Scientist: I want to understand which target surface this 93-residue minibinder covers. The target is a DUF4222 domain-containing protein from Enterobacteriaceae, and these are the two chains.
Target sequence: MSHPITTENQIKPLDIDYRDPRGVIVHVTGWNRDKQQVYFTRQNYPHECMQPVWKFQNYFRRVGE
Starting design: DNNLPPLNVNVTVKVKVDLLPDTRIIVPLPQGVVVFIRLKDDGSVEVTARDPYGRQATLTVRRGRTVTIRRDGITITATRDKDDSVTLTLRVN

Folding the sequences together gives this model.
């Protein structure tokens, strides 16, 4: 058995879709625990985006399950 | 500075900010320069440019306005258009 040894830093990689309050799908790619930021991309938008975790938790909803 | 290689960045970019407030947009540029753009609740936009030498400049621009700042070899001119975009010109030397 083994668990990979993890470095605690850092951005936790994620691969989860959420929906913002306007219905726009965003693809969450990571979470920075130290800065309390969620990183995500959007289809047809060329830039990576960040939101604070508290705002993400309050206004974004996970798509499906 | 005579000890650091000089930067020579001169770019113009237009970025849509049709995003929720407090979203930060990350725009990597040549030579290790990065721009962060944040839409604020009042519709204004905060623009921060950071270079790889630790220099940084920040401005805020309201819808329909143009603002220029020069700090530490970084010049940002940003126009917050009446639509959902910001046009910025960045010079880093």
């Amino acid at each position: 058995m083994s668990h990979p040894i993890t470095t605690e830093n850092q951005i936790k990689p994620l691969d989860i879709d959420y929906r913002d309050p306007r219905g726009v799908i965003v693809h969450v790619t990571g979470w920075n625990r130290d800065k309390q930021q969620v990183y995500f991309t959007r289809q047809n938008y060329p830039h990576e985006c960040m939101q604070p975790v508290w705002k993400f938790q309050n206004y974004f909803r996970r798509v499906g399950e | 500075d005579n000890n650091l290689p000089p930067l020579n960045v001169n770019v113009t970019v237009k970025v849509k900010v049709d995003l929720l407030p407090d979203t930060r947009i990350i725009v990597p540029l040549p030579q290790g320069v990065v721009v962060f753009i944040r839409l604020k609740d009042d519709g204004s936009v905060e623009v921060t440019a950071r270079d790889p030498y630790g220099r940084q400049a920040t401005l805020t621009v309201r819808r329909g306005r143009t603002v220029t700042i020069r700090r530490d070899g970084i010049t940002i001119t940003a126009t917050r258009d009446k639509d959902d975009s910001v046009t910025l010109t960045l010079r880093v030397n």

Colleague: The modelled surface is mostly a strand edge with a patch beside it. The binder's second strand, residues 24 to 26, pairs through its backbone with target residues Glu48 and Met50, while its side chains face Tyr39, Tyr45, His47 and Met50. The loop before that strand, residues 18 to 23, lies over target Asp20, Pro21, Phe60 and Lys55. Charge matters at two points: binder Asp18 forms a salt bridge with target Arg42, and binder Asp22 forms one with target Lys55. All the structures and outcomes we discuss are computed, not measured, so real binding remains unknown.

Scientist: Start on the strand. Arg24 pairs with target Met50 through its backbone, and its side chain rests on the same methionine. What happens with Arg24 to Tyr?

Colleague: This variant is predicted to be beneficial, so Tyr24 enters the template. Tyr24 keeps both the backbone pairing and the Met50 contact. Small shifts appear nearby, such as Thr23 now touching target Gln51. The contacts hardly separate the two residues, but a plausible inference is that an uncharged aromatic ring suits Met50 better than a charged chain does.

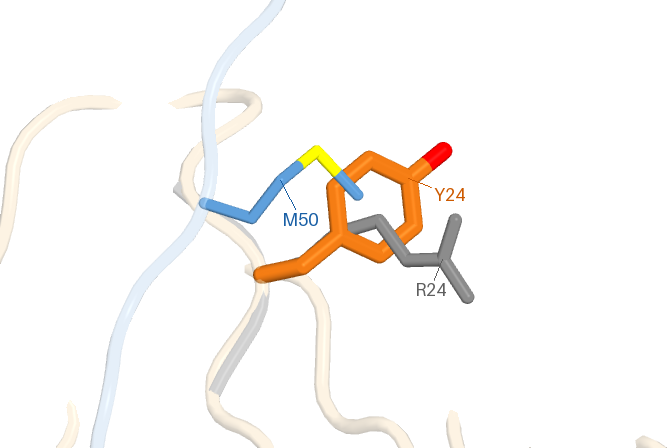
Close-up of Arg24 to Tyr beside target Met50, with the old side chain in gray, the new one in orange and the target residue in blue. The close-ups each come from a single predicted structure, whose polar contacts are dashed; the text goes by what most predictions agree on, which may be fewer bonds.

Scientist: Now the loop. In the template, Leu20 lies against target Tyr59 and Phe60. The substitution is Leu20 to Phe.

Colleague: Again the prediction is beneficial, and Phe20 is carried forward. The new side chain still meets Tyr59 and Phe60 and also reaches target Pro21 and Lys55. The larger, aromatic surface probably fills more of this patch than leucine can.

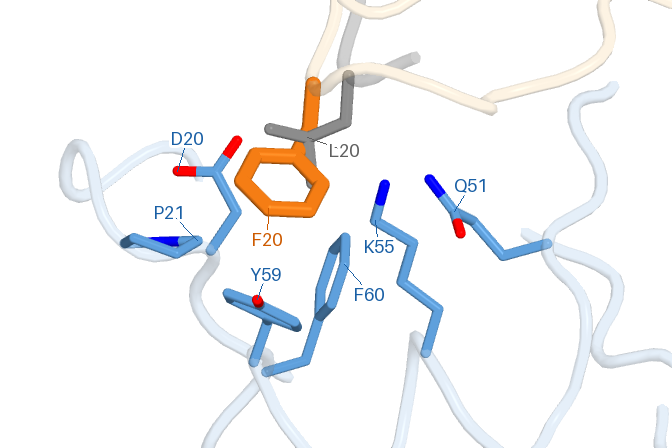
Close-up of Leu20 to Phe, with target Asp20, Pro21, Gln51, Lys55, Tyr59 and Phe60.

Scientist: Would a hydroxyl on that ring matter? Phe20 touches target Pro21, Lys55, Tyr59 and Phe60, and the next variant is Phe20 to Tyr.

Colleague: It is predicted to be neutral, so the template keeps Phe20. Tyr20 touches the same four residues, which suggests that the ring does the work and the added hydroxyl finds no useful partner.

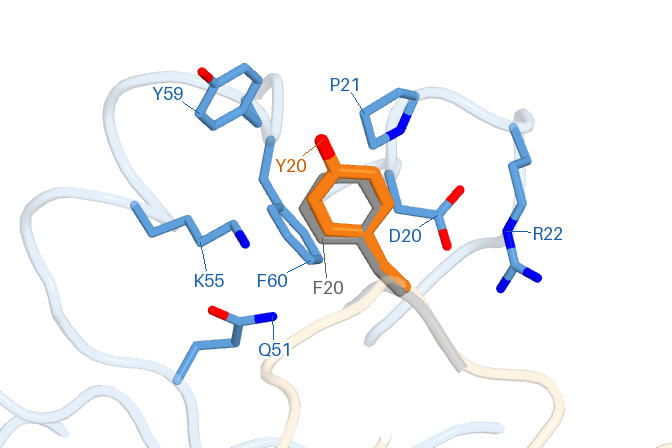
Close-up of Phe20 to Tyr, with target Pro21, Lys55, Tyr59 and Phe60 among the residues drawn.

Scientist: Next door is Leu19, whose only listed contact is target Tyr45. Consider Leu19 to Tyr.

Colleague: This one is predicted to be strongly beneficial, and Tyr19 joins Tyr24 and Phe20 in the template. Tyr19 leaves Tyr45 and settles among target Asp20, Phe40, Arg42 and Phe60, with a hydrogen bond to Asp20. Its neighbor Phe20 shifts too, trading Lys55 and Tyr59 for Asp20 and Arg22. The likely reason is that tyrosine combines a ring for the aromatic neighbors with a polar group for Asp20.

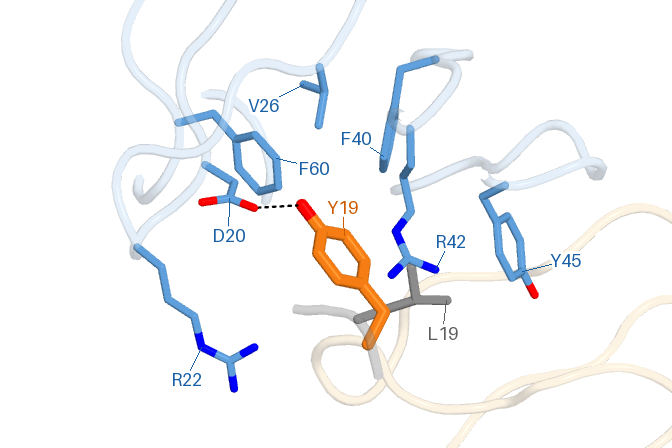
Close-up of Leu19 to Tyr, with target Asp20, Phe40, Arg42, Tyr45 and Phe60 among the residues drawn.

Scientist: Back on the strand, Ile26 packs against target Tyr39 and Met50 while its backbone pairs with Glu48. What does Ile26 to Leu do?

Colleague: Little: the variant is predicted to be neutral, and Ile26 stays. Leu26 holds on to Tyr39 and the backbone pairing but swaps its Met50 contact for one with Glu48. Both side chains are greasy and similar in size, which may be why the exchange costs nothing.

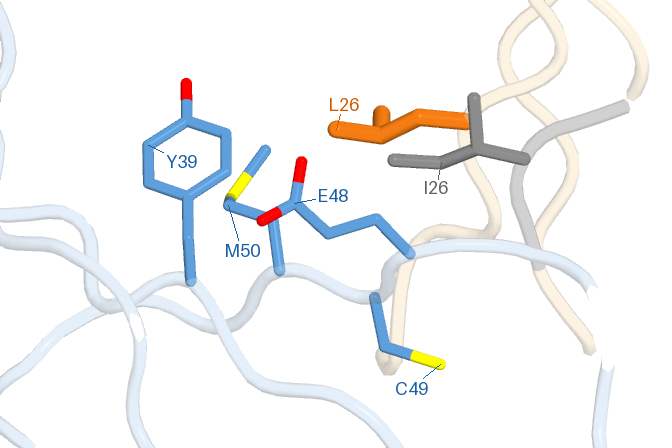
Close-up of Ile26 to Leu, with target Tyr39, Glu48, Cys49 and Met50.

Scientist: Tyr19 now sits among target Asp20, Phe40, Arg42 and Phe60, hydrogen-bonded to Asp20. With an acid so close, how does Tyr19 to Arg fare?

Colleague: It is predicted to be strongly deleterious, so Tyr19 remains. Arg19 makes none of the tyrosine's contacts, not even with Asp20, and ends up near target Arg22, another positive charge. Lost packing and charge repulsion together offer a reasonable explanation.

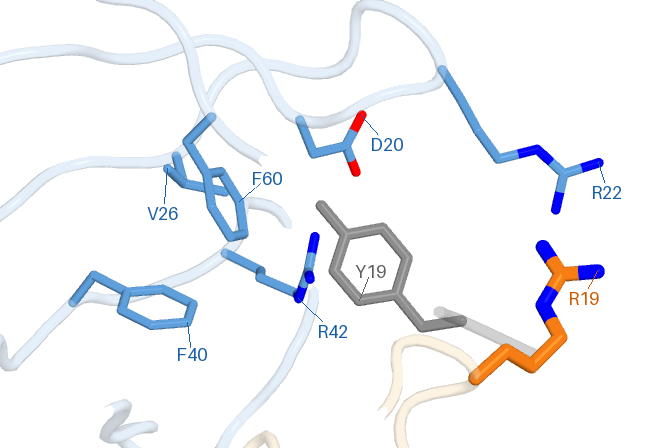
Close-up of Tyr19 to Arg, with target Asp20, Arg22, Phe40, Arg42 and Phe60 among the residues drawn.

Scientist: Val15, on the first strand, sits at the margin, only grazing target Tyr45 and His47. Could Val15 to Arg reach further?

Colleague: It does reach, yet the variant is predicted to be deleterious and the template is unchanged. Arg15 gains packing and a hydrogen bond at His47, but binder residues Ile25 and Val27 both lose their contacts with that histidine. My inference is that the long side chain takes a place the two greasy residues were using.

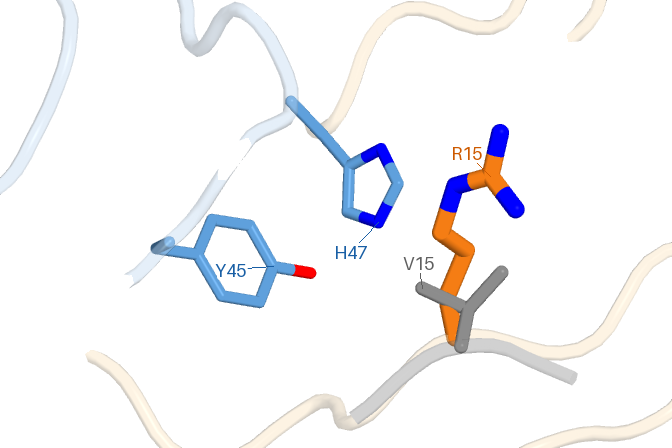
Close-up of Val15 to Arg, with target Tyr45 and His47.

Scientist: In the loop, the binder's Pro21 uses its backbone to hydrogen-bond target Lys55. The substitution is Pro21 to Ile.

Colleague: Predicted to be deleterious, so the proline stays. Ile21 loses that hydrogen bond and has only slight contact with target Gln51 and Lys55. Proline is the more rigid residue, so it may hold the loop in a better shape, though the contacts alone can't prove that.

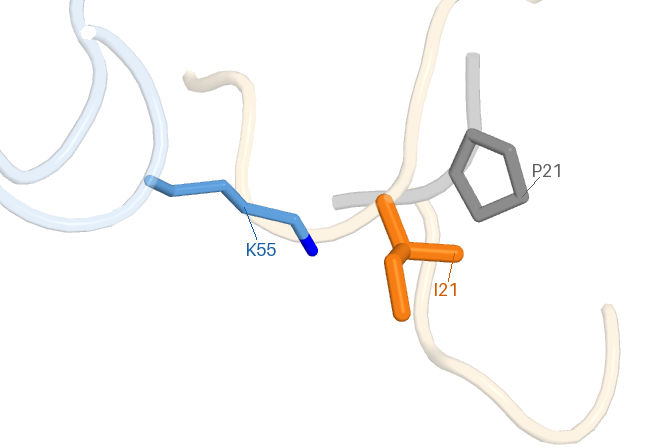
Close-up of Pro21 to Ile beside target Lys55.

Scientist: Phe20 now covers target Asp20, Pro21 and Arg22. Since an arginine is there, what about Phe20 to Glu?

Colleague: The prediction is strongly deleterious, and Phe20 is kept. Glu20 retains only the Pro21 contact and lies near target Asp20, which is also negative. The damage spreads: Tyr19 loses its hydrogen bond to Asp20, and binder Asp18 loses its salt bridge with Arg42. Repulsion between the two acids is a likely contributor.

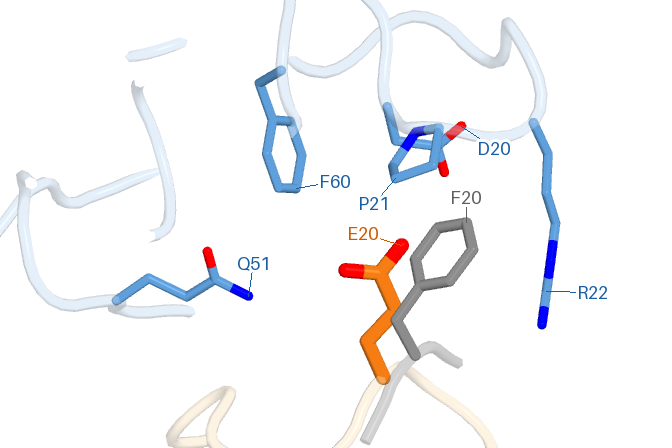
Close-up of Phe20 to Glu, with target Asp20, Pro21, Arg22, Gln51 and Phe60.

Scientist: Return to Ile26, which touches Tyr39 and Met50 and pairs with Glu48. Try something smaller and more polar: Ile26 to Thr.

Colleague: That variant is predicted to be deleterious. Thr26 keeps the backbone pairing, but its side chain no longer packs on Tyr39 or Met50. It is probably too small and too polar to replace isoleucine, which stays in the template.

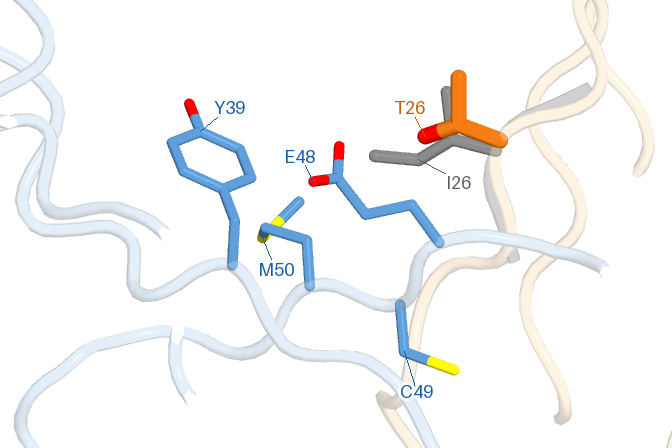
Close-up of Ile26 to Thr, with target Tyr39, Glu48, Cys49 and Met50.

Scientist: And a long, charged side chain at the same place, Ile26 to Arg, in exchange for those Tyr39 and Met50 contacts?

Colleague: Also predicted to be deleterious, so Ile26 holds its place. Once more only the backbone pairing with Glu48 survives. Arginine has length to spare, so size isn't the whole story; its charge seems a poor match for a spot that isoleucine fills with greasy packing.

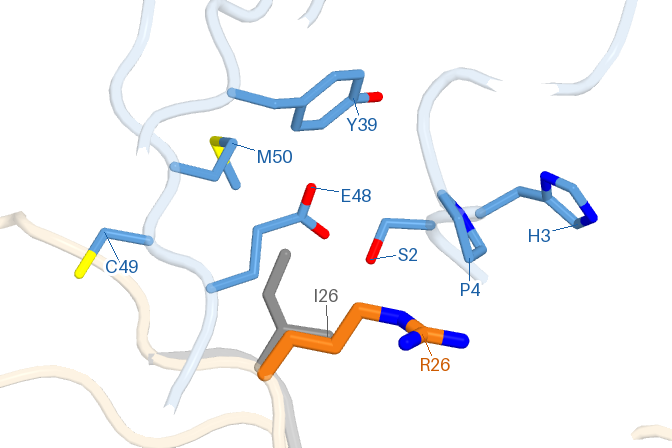
Close-up of Ile26 to Arg, with target Tyr39, Glu48 and Met50 among the residues drawn.

Scientist: Binder Asp22 packs on target Lys55 and forms a salt bridge with it. What if the charge is reversed, Asp22 to Arg?

Colleague: The variant is predicted to be strongly deleterious, and Asp22 stays. The salt bridge disappears, as does the neighboring Pro21 backbone hydrogen bond to Lys55. Arg22 gains a backbone hydrogen bond to target Gln51, and binder Pro21 moves onto target Pro21 and Phe60, but neither appears to compensate. Replacing an attraction to lysine with a second positive charge is the simplest explanation.

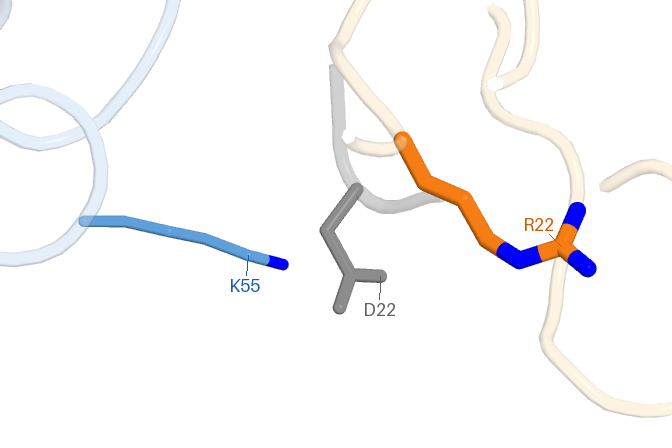
Close-up of Asp22 to Arg beside target Lys55.

Scientist: Tyr24 packs on Met50 and pairs with it through the backbone. The loop has changed since that tyrosine came in, so does Tyr24 to Arg, the original residue, look any different now?

Colleague: It is predicted to be deleterious, which agrees with the earlier result in the opposite direction. Tyr24 is retained. The listed contacts are identical for both residues, so they don't explain the difference; the preference for an aromatic ring over a charge on Met50 remains an inference.

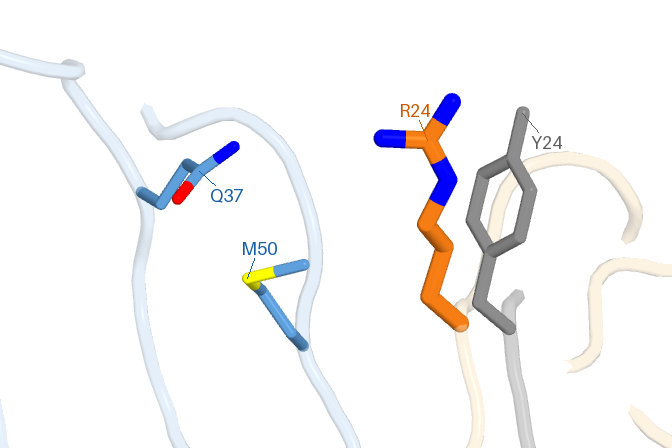
Close-up of Tyr24 to Arg, with target Gln37 and Met50.

Scientist: Ile25 packs on target Tyr45 and His47. Is Ile25 to Leu as harmless as the same exchange at position 26?

Colleague: No, here it is predicted to be deleterious, and Ile25 stays. Leu25 keeps Tyr45 but loses His47. The two residues are equally greasy, so the branching of isoleucine probably fits this spot better.

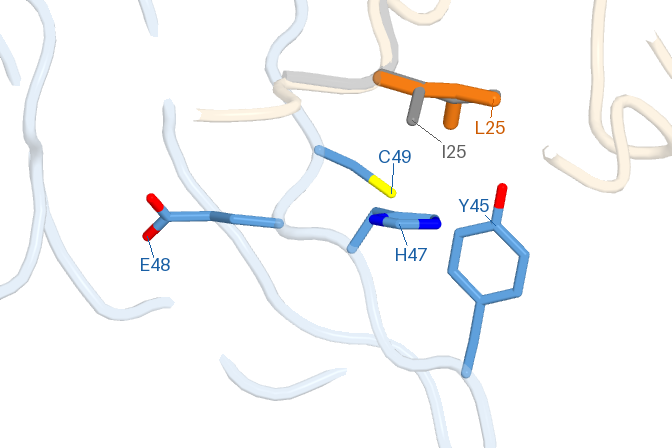
Close-up of Ile25 to Leu, with target Tyr45, His47, Glu48 and Cys49.

Scientist: Phe20 covers target Asp20, Pro21 and Arg22. Would a bigger ring cover more, with Phe20 to Trp?

Colleague: It covers less, and the variant is predicted to be deleterious. Trp20 keeps only the Pro21 contact. Its bulk is probably too much for the space beside Tyr19, so the template keeps Phe20.

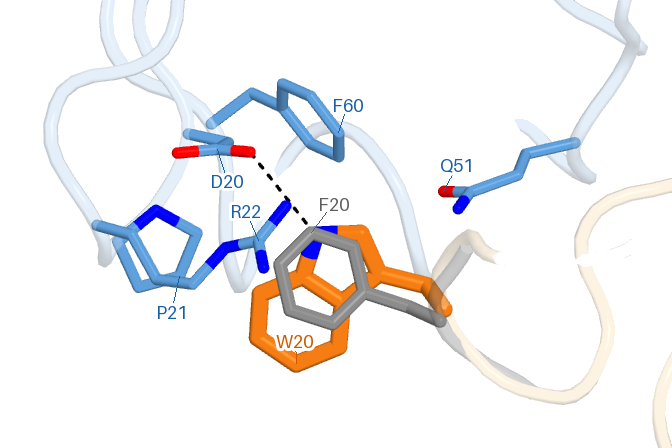
Close-up of Phe20 to Trp, with target Asp20, Pro21, Arg22, Gln51 and Phe60.

Scientist: One more question about Ile26 and its packing on Tyr39 and Met50: what about a ring that is also polar, Ile26 to His?

Colleague: Predicted to be deleterious, like threonine and arginine there. His26 keeps the backbone pairing with Glu48 but neither side-chain contact. Polarity is the trait these three share, and the template still carries Ile26.

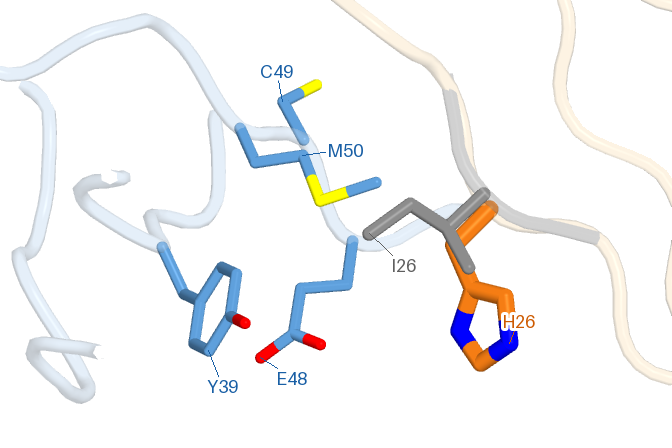
Close-up of Ile26 to His, with target Tyr39, Glu48, Cys49 and Met50.

Scientist: Then Tyr24, on Met50. Does a larger aromatic, Tyr24 to Trp, gain anything?

Colleague: It gains a contact with target Pro52 and keeps those with Met50, yet it is predicted to be neutral. The extra touch seems to add little, and Tyr24 stays.

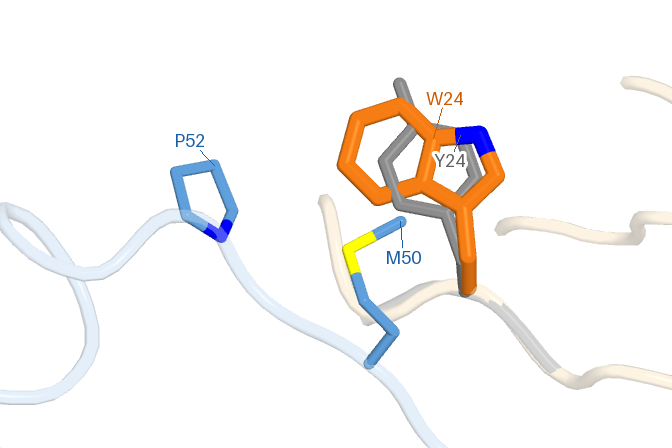
Close-up of Tyr24 to Trp, with target Met50 and Pro52.

Scientist: So which design comes out best overall?

Colleague: The template carrying Leu19 to Tyr, Leu20 to Phe and Arg24 to Tyr. It is predicted to be strongly beneficial relative to the starting design, and its modelled interface is confident.
Best design: DNNLPPLNVNVTVKVKVDYFPDTYIIVPLPQGVVVFIRLKDDGSVEVTARDPYGRQATLTVRRGRTVTIRRDGITITATRDKDDSVTLTLRVN

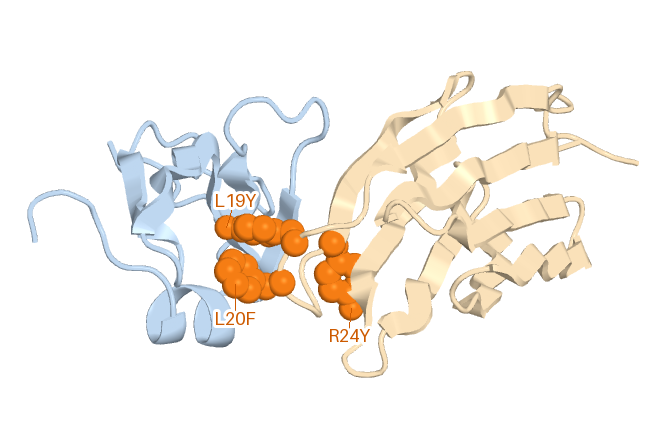
The whole final complex, with the target in pale blue, the binder in pale orange and the side chains that differ from the start as orange spheres.

Scientist: What does this target want from a binder, then?

Colleague: The predictions favor a loop that is aromatic at two adjacent positions. Position 19 wants tyrosine, which packs among Phe40, Arg42 and Phe60 and hydrogen-bonds Asp20; leucine does much less there, and arginine is strongly disfavored. Position 20 wants a ring of moderate size: phenylalanine beats leucine, tryptophan looks too big, and glutamate is a poor neighbor for Asp20. Tyrosine matched phenylalanine there, but only before Tyr19 was in place.

Beside them, keep proline at 21 rather than isoleucine, and a negative charge at 22 to face Lys55. On the strand, position 24 favors tyrosine or tryptophan over arginine against Met50. Position 25 favors isoleucine over leucine, facing Tyr45 and His47. Position 26 needs a greasy side chain, isoleucine or leucine, near Tyr39; threonine, arginine and histidine all lose that packing. At the margin, arginine at 15 disturbs the neighbors' hold on His47.

The broad caution is that a new contact isn't enough by itself. The predictions disfavor edits that place like charges together, put polar groups where greasy packing is needed, or displace neighbors that already fit.